Designing a nanobody against Roseburia acylphosphatase

The target is an acylphosphatase from Roseburia, a small enzyme of a family that hydrolyzes acyl phosphates. The site combines a helical face, a strand edge and nearby loops. Every structure and binding outcome here is computed, and none is measured in a laboratory.

Target sequence: MSENRKIRVFYQFNGYVQGVGFRYRMSHLAGYFGVTGWVRNEYDGSVQAELQGLPEEIDMIIQRLCQDRYIEICSMDRKELPLDETERGFHVKY

Starting nanobody sequence: QVQLVESGGGLVQAGGSLRLSCAASGYTSGIVNEGWYRQAPGKERELVAGISVRRGRAYYADSVKGRFTISRDNAKNTVYLQMNSLKPEDTAVYYCAAYAFGPIITQYWGQGTQVTVSS

Folding the sequences together gives this model.
């Protein structure tokens, strides 16, 4: 049942998102909710991520990041992706 | 629901200035960031500038840094884009966008306003 409601989304986050604990906070929250995927800093100063799980849990992760003391998300780009049925865990990528 | 209405587009000569406005209405208390995107013919839509609502921090694409300024009037729920030193390559349809929290995060878009910069 919950597997049939899973989505996979790509996000690019722009703003004050590097050097502020963004990747580690997202990884911690993803582990808490059981959301799988990855997060990576990009050379242009943005952060990219893919998140797979229940839509409401993915949205809670984003909401918690927007409420962080040091993170400032000035814009977000979102794209839905096909599920990766084999994915396990959430990883911080280089 | 949030509705976004852009205004201020038009034709301007290179080196000139325009000020775009984006008025938000509806349930605006959930908006977390607002910004401007643009799309030129044959190109993908690109971010121009964004602003976080909580602290008013601005972010700019490299191609517009130093020429464009984003700002927000909280009392009017309106975001502005002051565009100075305009170049022909700034010609595009400019879209206002906002992300808002509710039961789910939703992105809202305006209808777009044409900016044309002539040589």
């Amino acid at each position: 049942m919950s597997e049939n409601r899973k989505i996979r989304v790509f996000y690019q986050f722009n703003g004050y998102v590097q050097g502020v604990g963004f990747r580690y906070r997202m990884s911690h929250l993803a582990g808490y909710f059981g959301v799988t995927g990855w997060v990576r800093n990009e050379y242009d100063g943005s952060v990219q991520a893919e998140l797979q799980g229940l839509p409401e849990e993915i949205d809670m992760i984003i909401q918690r990041l927007c409420q962080d003391r040091y993170i400032e998300i000035c814009s977000m780009d979102r794209k839905e992706l096909p599920l990766d049925e084999t994915e396990r865990g959430f990883h911080v990528k280089y | 629901q949030v509705q976004l209405v852009e205004s201020g587009g038009g034709l301007v000569q290179a080196g000139g200035s325009l000020r775009l406005s984006c008025a938000a209405s509806g349930y605006t208390s959930g908006i977390v960031n607002e910004g401007w995107y643009r799309q030129a013919p044959g190109k993908e839509r690109e971010l121009v500038a964004g602003i976080s609502v909580r602290r008013g921090r601005a972010y700019y694409a490299d191609s517009v840094k130093g020429r464009f300024t984003i700002s927000r009037d909280n009392a009017k729920n309106t975001v502005y884009l002051q565009m100075n030193s305009l170049k022909p390559e700034d010609t595009a349809v400019y879209y206002c966008a906002a992300y808002a929290f509710g039961p789910i995060i939703t992105q809202y878009w305006g209808q777009g306003t044409q900016v044309t910069v002539s040589s």

Numbering is sequential along each chain and follows no antibody scheme. The target's helix offers D59, I62, Q63 and C66, its strand runs from E72 to R78, and its loops include Y16, D68 and R69. Each variant is compared with the reference, the best design so far, which is initially the starting nanobody.

Does the binder become less sticky with A58V and F101Y together? Prediction: yes, less sticky. In CDR2, A58 makes a backbone hydrogen bond to target Y16, whereas valine only grazes Y16 and C74. In CDR3, F101 rests on target Q63 and C66, whereas tyrosine hardly reaches the helix. New packing by binder V32 and I104 apparently cannot compensate. Either replacement could be responsible, and neither is kept.

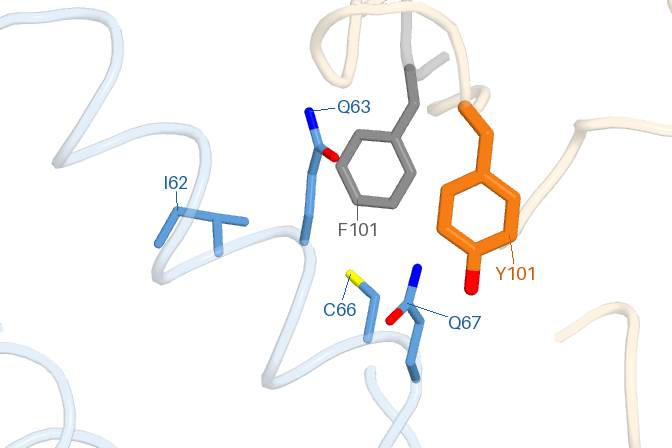
F101Y beside target I62, Q63, C66 and Q67, with the old side chain gray, the new one orange and target residues blue. These views use one predicted model apiece and draw its polar contacts as dashes; the text counts only contacts that most of the models share.

Does binding go down after I105P? Prediction: no, it goes up. This CDR3 isoleucine packs against target D59 and I62 and hydrogen-bonds to D59 through its backbone. Proline keeps only the D59 packing, but binder N33, Y37 and F101 gain contact with target S75, D77 and I62, respectively. The rigid ring may hold the loop in a shape that seats its neighbors better. This variant becomes the reference.

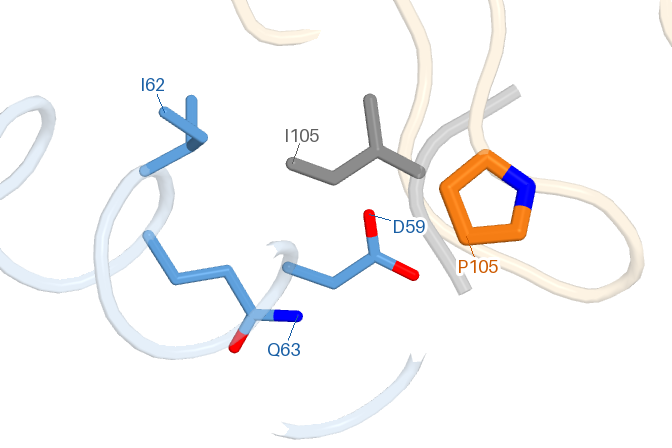
I105P beside target D59, I62 and Q63.

Up, down or flat: how does A58P affect binding? Prediction: about flat. Proline preserves this CDR2 position's backbone hydrogen bond to target Y16, presumably through the carbonyl, since it has no amide hydrogen. Binder R54 loses a bond to the backbone of target C66, at little apparent cost. The reference stays.

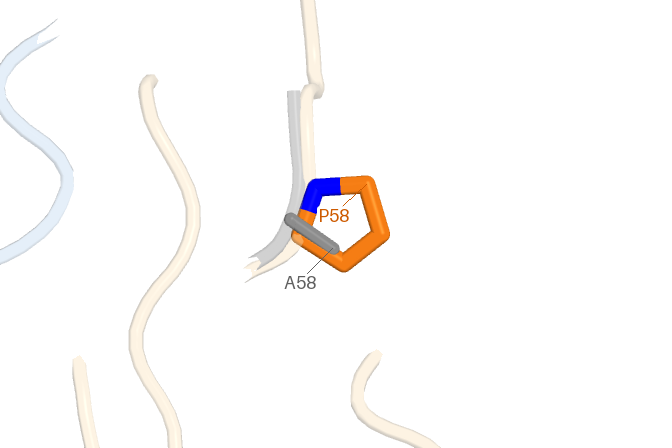
A58P, with no target residue near enough to draw.

Does binding rise after P103Y? Prediction: no, it falls. Neither residue makes lasting contact with the target from this CDR3 position. Binder R54 loses its bond to target C66, but that also happens harmlessly with A58P, so the contacts do not explain the drop. Proline may help shape the loop, and it is retained.

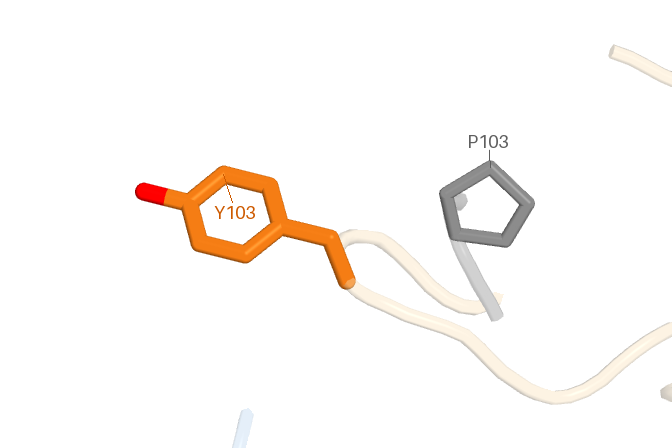
P103Y, with no target residue near enough to draw.

Is the binder less sticky with E34R and S52F together? Prediction: yes, far less sticky. In the reference, E34 of CDR1 just brushes target C74, and S52 of CDR2 hydrogen-bonds to target E72. The variant has no reliably modelled binding arrangement, so its contacts are unknown. Phenylalanine removes a hydroxyl and adds bulk, while arginine reverses a charge. Either could be disruptive, and both are dropped.

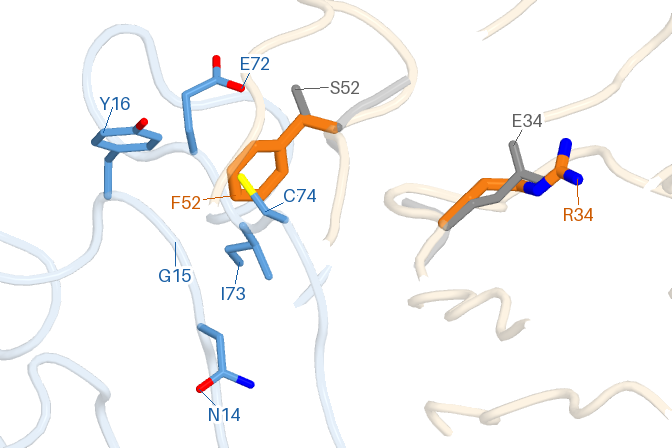
S52F and E34R, with the variant laid onto the earlier design's pose, beside target N14, G15, Y16, E72, I73 and C74.

Does binding go down after N33Q? Prediction: yes, sharply. N33 in CDR1 hydrogen-bonds to the backbone of target I73 and lies against C74 and S75. Glutamine keeps that packing but bonds to the C74 backbone instead, and binder L47 gains contact with target S75. The same amide on a longer stalk seems to miss the geometry this strand edge requires. Asparagine stays.

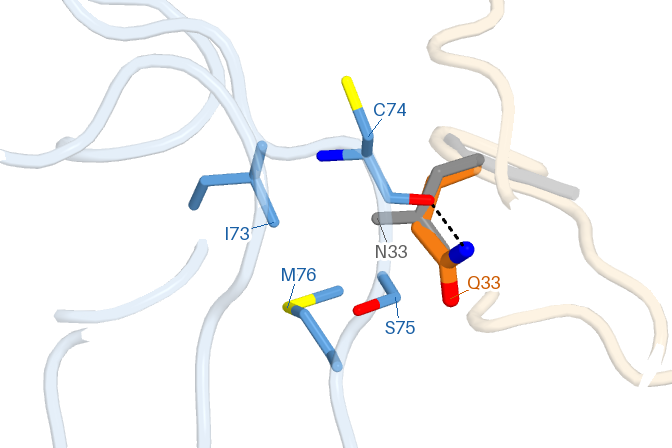
N33Q beside target I73, C74, S75 and M76.

Up, down or flat: what does E34Q do to binding? Prediction: up. Both side chains only skim target C74 from CDR1, and binder R54 loses its bond to the target C66 backbone, so no new contact explains the gain. Removing a negative charge may help near a site bearing E72 and D77, or may settle the nanobody itself. This variant becomes the reference.

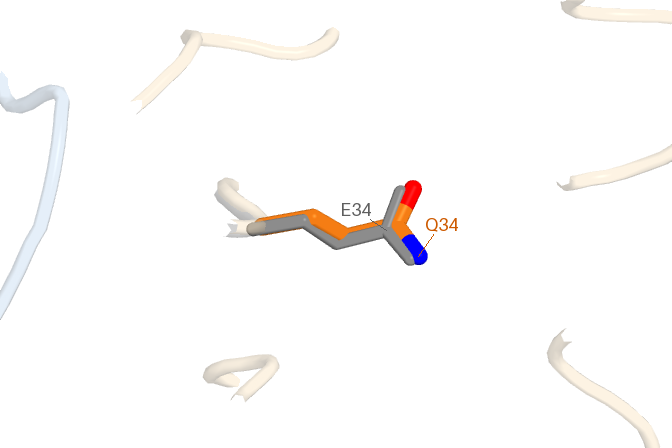
E34Q, with no target residue near enough to draw.

Does binding rise after V32F? Prediction: no, it falls steeply. V32 in CDR1 sits against target C66. Phenylalanine also reaches M76, and binder R54 regains its bond to C66, but binder N33 loses its bond to the target I73 backbone. The ring probably pushes its neighbor out of position, costing the same bond that N33Q does. Valine stays.

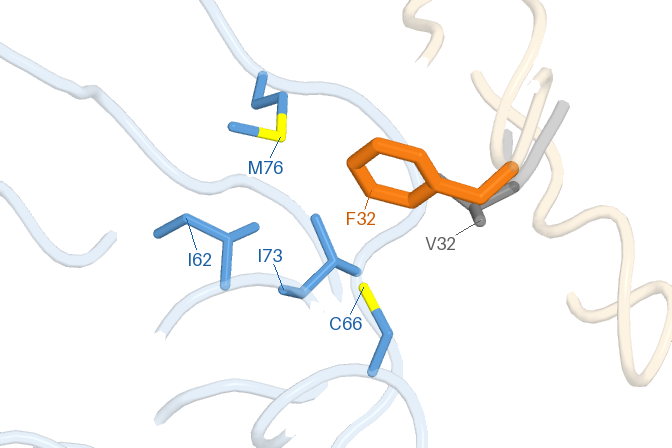
V32F beside target I62, C66, I73 and M76.

Does I51V make the binder less sticky? Prediction: no, about equally sticky. Either residue at this CDR2 position forms a backbone-to-backbone hydrogen bond with target C74, which a slightly shorter side chain evidently leaves intact. The bond from binder R54 to target C66 returns without clear benefit. The reference is unchanged.

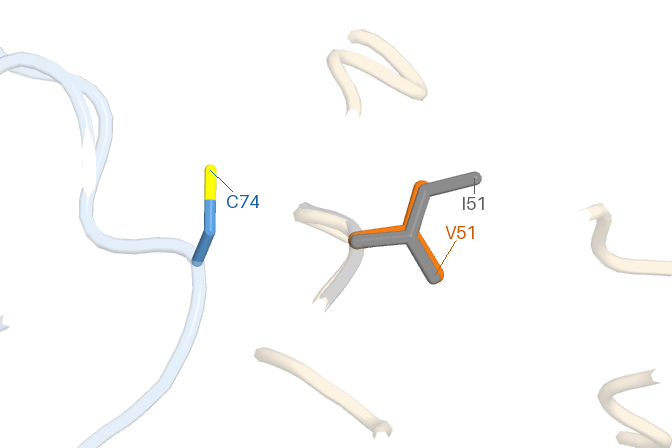
I51V beside target C74.

Does binding go down with R55I and F101L together? Prediction: yes, a long way. R55 in CDR2 forms a salt bridge with target E72 and a hydrogen bond to the R69 backbone, while isoleucine merely packs on E72. In CDR3, F101 covers target I62, Q63 and C66, while leucine meets only Q63. The bonds from binder I51 to target C74 and binder S52 to target E72 also vanish. With both loops altered, the cost cannot be assigned to one replacement. Neither is kept.

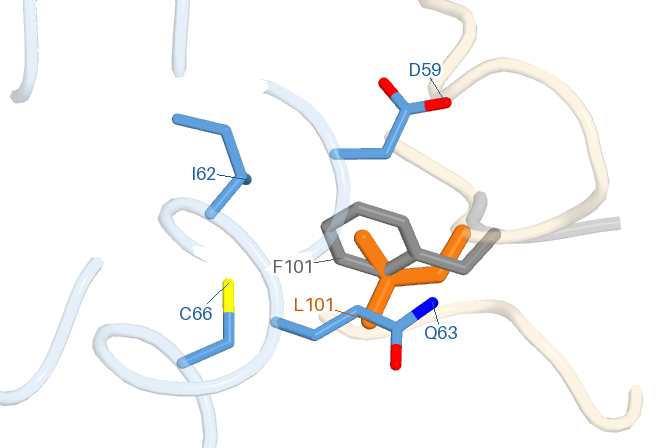
F101L beside target D59, I62, Q63 and C66.

Up, down or flat: how does Y99S affect binding? Prediction: far down. Y99 in CDR3 lies against target Y11, M76 and R78. With serine, the model cannot place the binder with confidence. Serine offers a hydroxyl but little surface, which suggests that the ring's bulk is what anchors this position. The replacement is dropped.

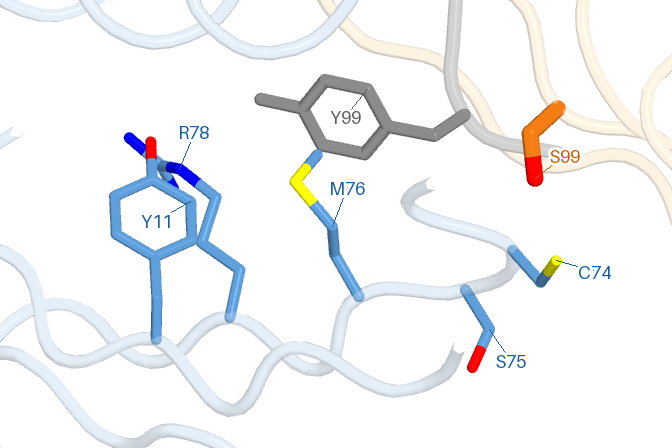
Y99S beside target Y11, C74, S75, M76 and R78.

Does binding rise with Y99F and F101I together? Prediction: yes, it rises. F99 keeps tyrosine's contacts with target Y11, M76 and R78 and adds I62. I101 retains target I62 and Q63 but trades C66 for D59. Binder framework residue Y37 gains hydrogen bonds to target S75 and the M76 backbone. The CDR3 pair may fit better around the nonpolar I62, though their contributions cannot be separated. Both are carried into the new reference.

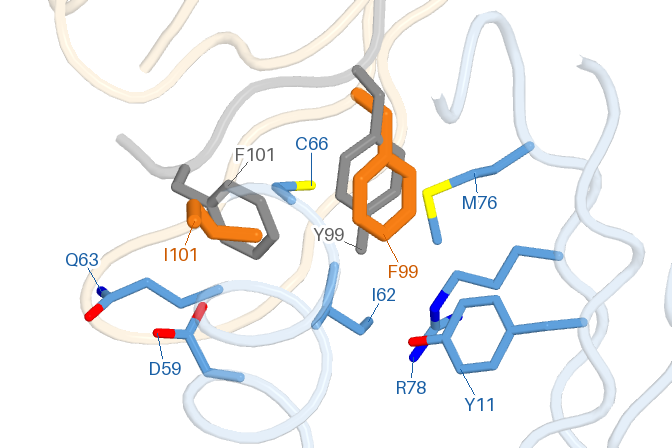
Y99F and F101I beside target Y11, D59, I62, Q63, C66, M76 and R78.

Is the binder less sticky with I104G? Prediction: yes, less sticky. I104 in CDR3 rests on target P55, and glycine makes no lasting contact. Binder V32, L47 and T106 gain packing, but binder N33 loses its bond to target I73, and binder Y37 lets go of target S75. Removing a nonpolar contact and loosening the loop may shift the whole interface. Isoleucine stays.

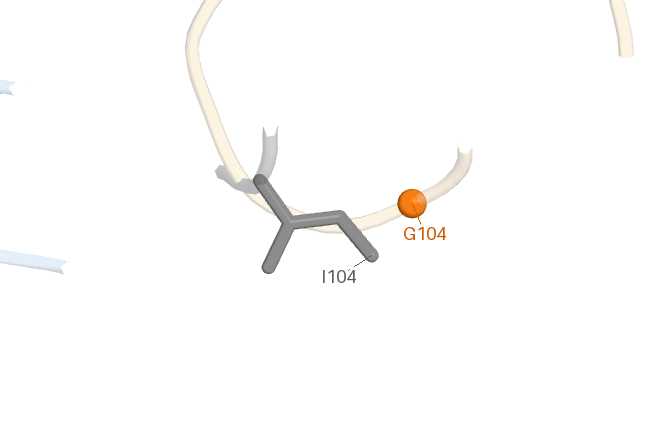
I104G, with the old binder laid onto the new pose and no target residue near enough to draw.

Does binding go down after R57N? Prediction: yes, greatly. R57 in CDR2 lies against target Y16 and E72. Asparagine keeps both contacts and even hydrogen-bonds to E72. However, binder Y37 loses its bond to the target M76 backbone, and a bond to the target D68 backbone passes from binder R55 to R54. Arginine's length and positive charge probably suit this aromatic and acidic pair better, so it stays.

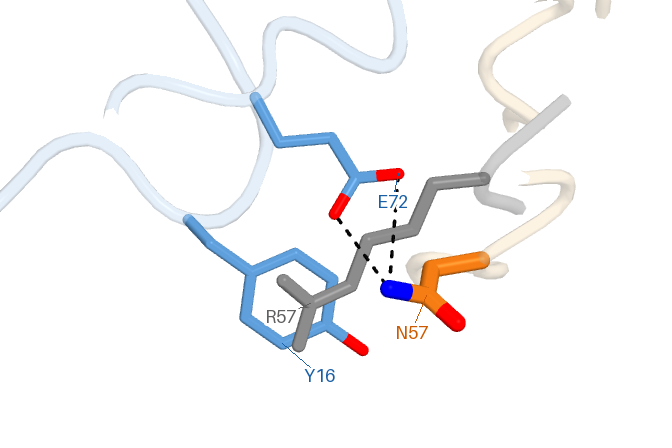
R57N beside target Y16 and E72.

Up, down or flat: what does I51W do to binding? Prediction: far down. Tryptophan loses this CDR2 position's backbone pairing with target C74 and finds no stable contact in its place. Binder Y37 also releases target D77, although binder F99 and I101 gain packing on target C66. Since valine is tolerated, excess bulk is the likely cause. Isoleucine stays.

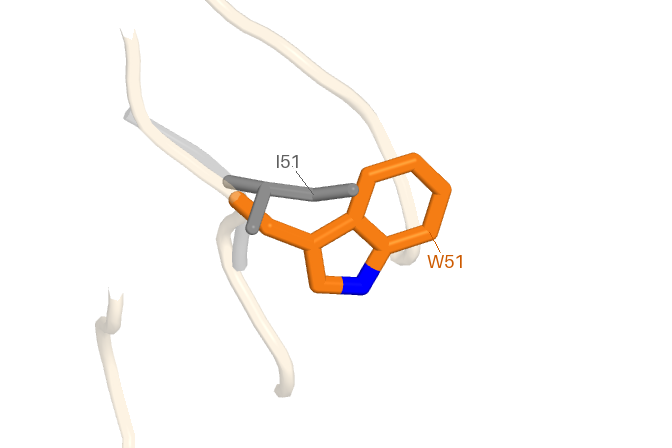
I51W, with the old binder laid onto the new pose and no target residue near enough to draw.

Does binding rise after R55T? Prediction: no, it falls heavily. In the reference, this CDR2 arginine hydrogen-bonds to the backbones of target D68, R69 and I71 and forms a salt bridge with E72. Threonine manages only a hydrogen bond to E72, and binder Y37 loses its bond to target M76. A short, neutral side chain seemingly cannot span the loop and answer the charge, which also fits the variant containing R55I. Arginine stays.

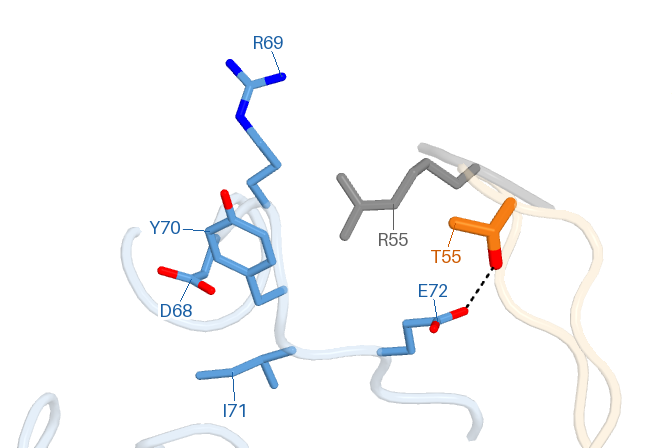
R55T beside target D68, R69, Y70, I71 and E72.

The best design overall carries E34Q, Y99F, F101I and I105P. It is predicted to bind far better than the start, with a confidently modelled interface.

Final nanobody sequence: QVQLVESGGGLVQAGGSLRLSCAASGYTSGIVNQGWYRQAPGKERELVAGISVRRGRAYYADSVKGRFTISRDNAKNTVYLQMNSLKPEDTAVYYCAAFAIGPIPTQYWGQGTQVTVSS

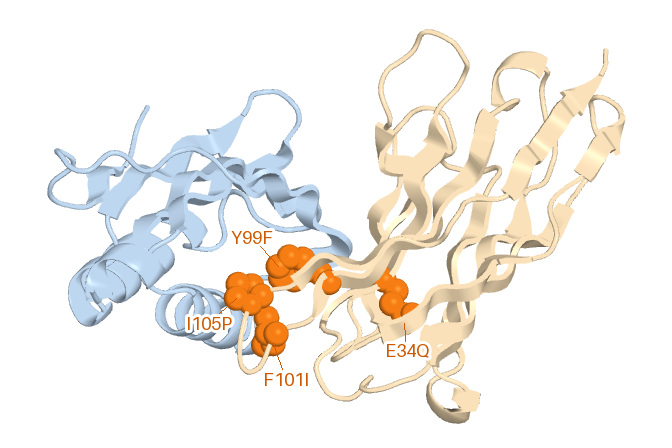
The final complex, with the target pale blue, the binder pale orange and side chains that differ from the start as orange spheres.

Along the target's strand, the predictions favor precise hydrogen bonding: binder N33 to the I73 backbone, the backbone of binder I51 or V51 to C74, and binder Y37 to S75, M76 and D77. Around target E72 and its neighboring loops, they favor long, positive arginines at binder positions 55 and 57, with S52 supplying a hydroxyl. Neutral glutamine is preferred to glutamate at binder position 34.

Over the target's helix and the adjoining Y11 and M76, the predictions favor nonpolar packing: a ring at binder position 99, best as F99 paired with I101, plus I104 against target P55 and prolines at binder positions 103 and 105. They disfavor bulky rings at binder positions 32 and 51, lengthening N33, shortening R55 or R57, and stripping down the side chains at 99 or 104. A new contact is a poor trade when it displaces the hydrogen bonds along the target's strand.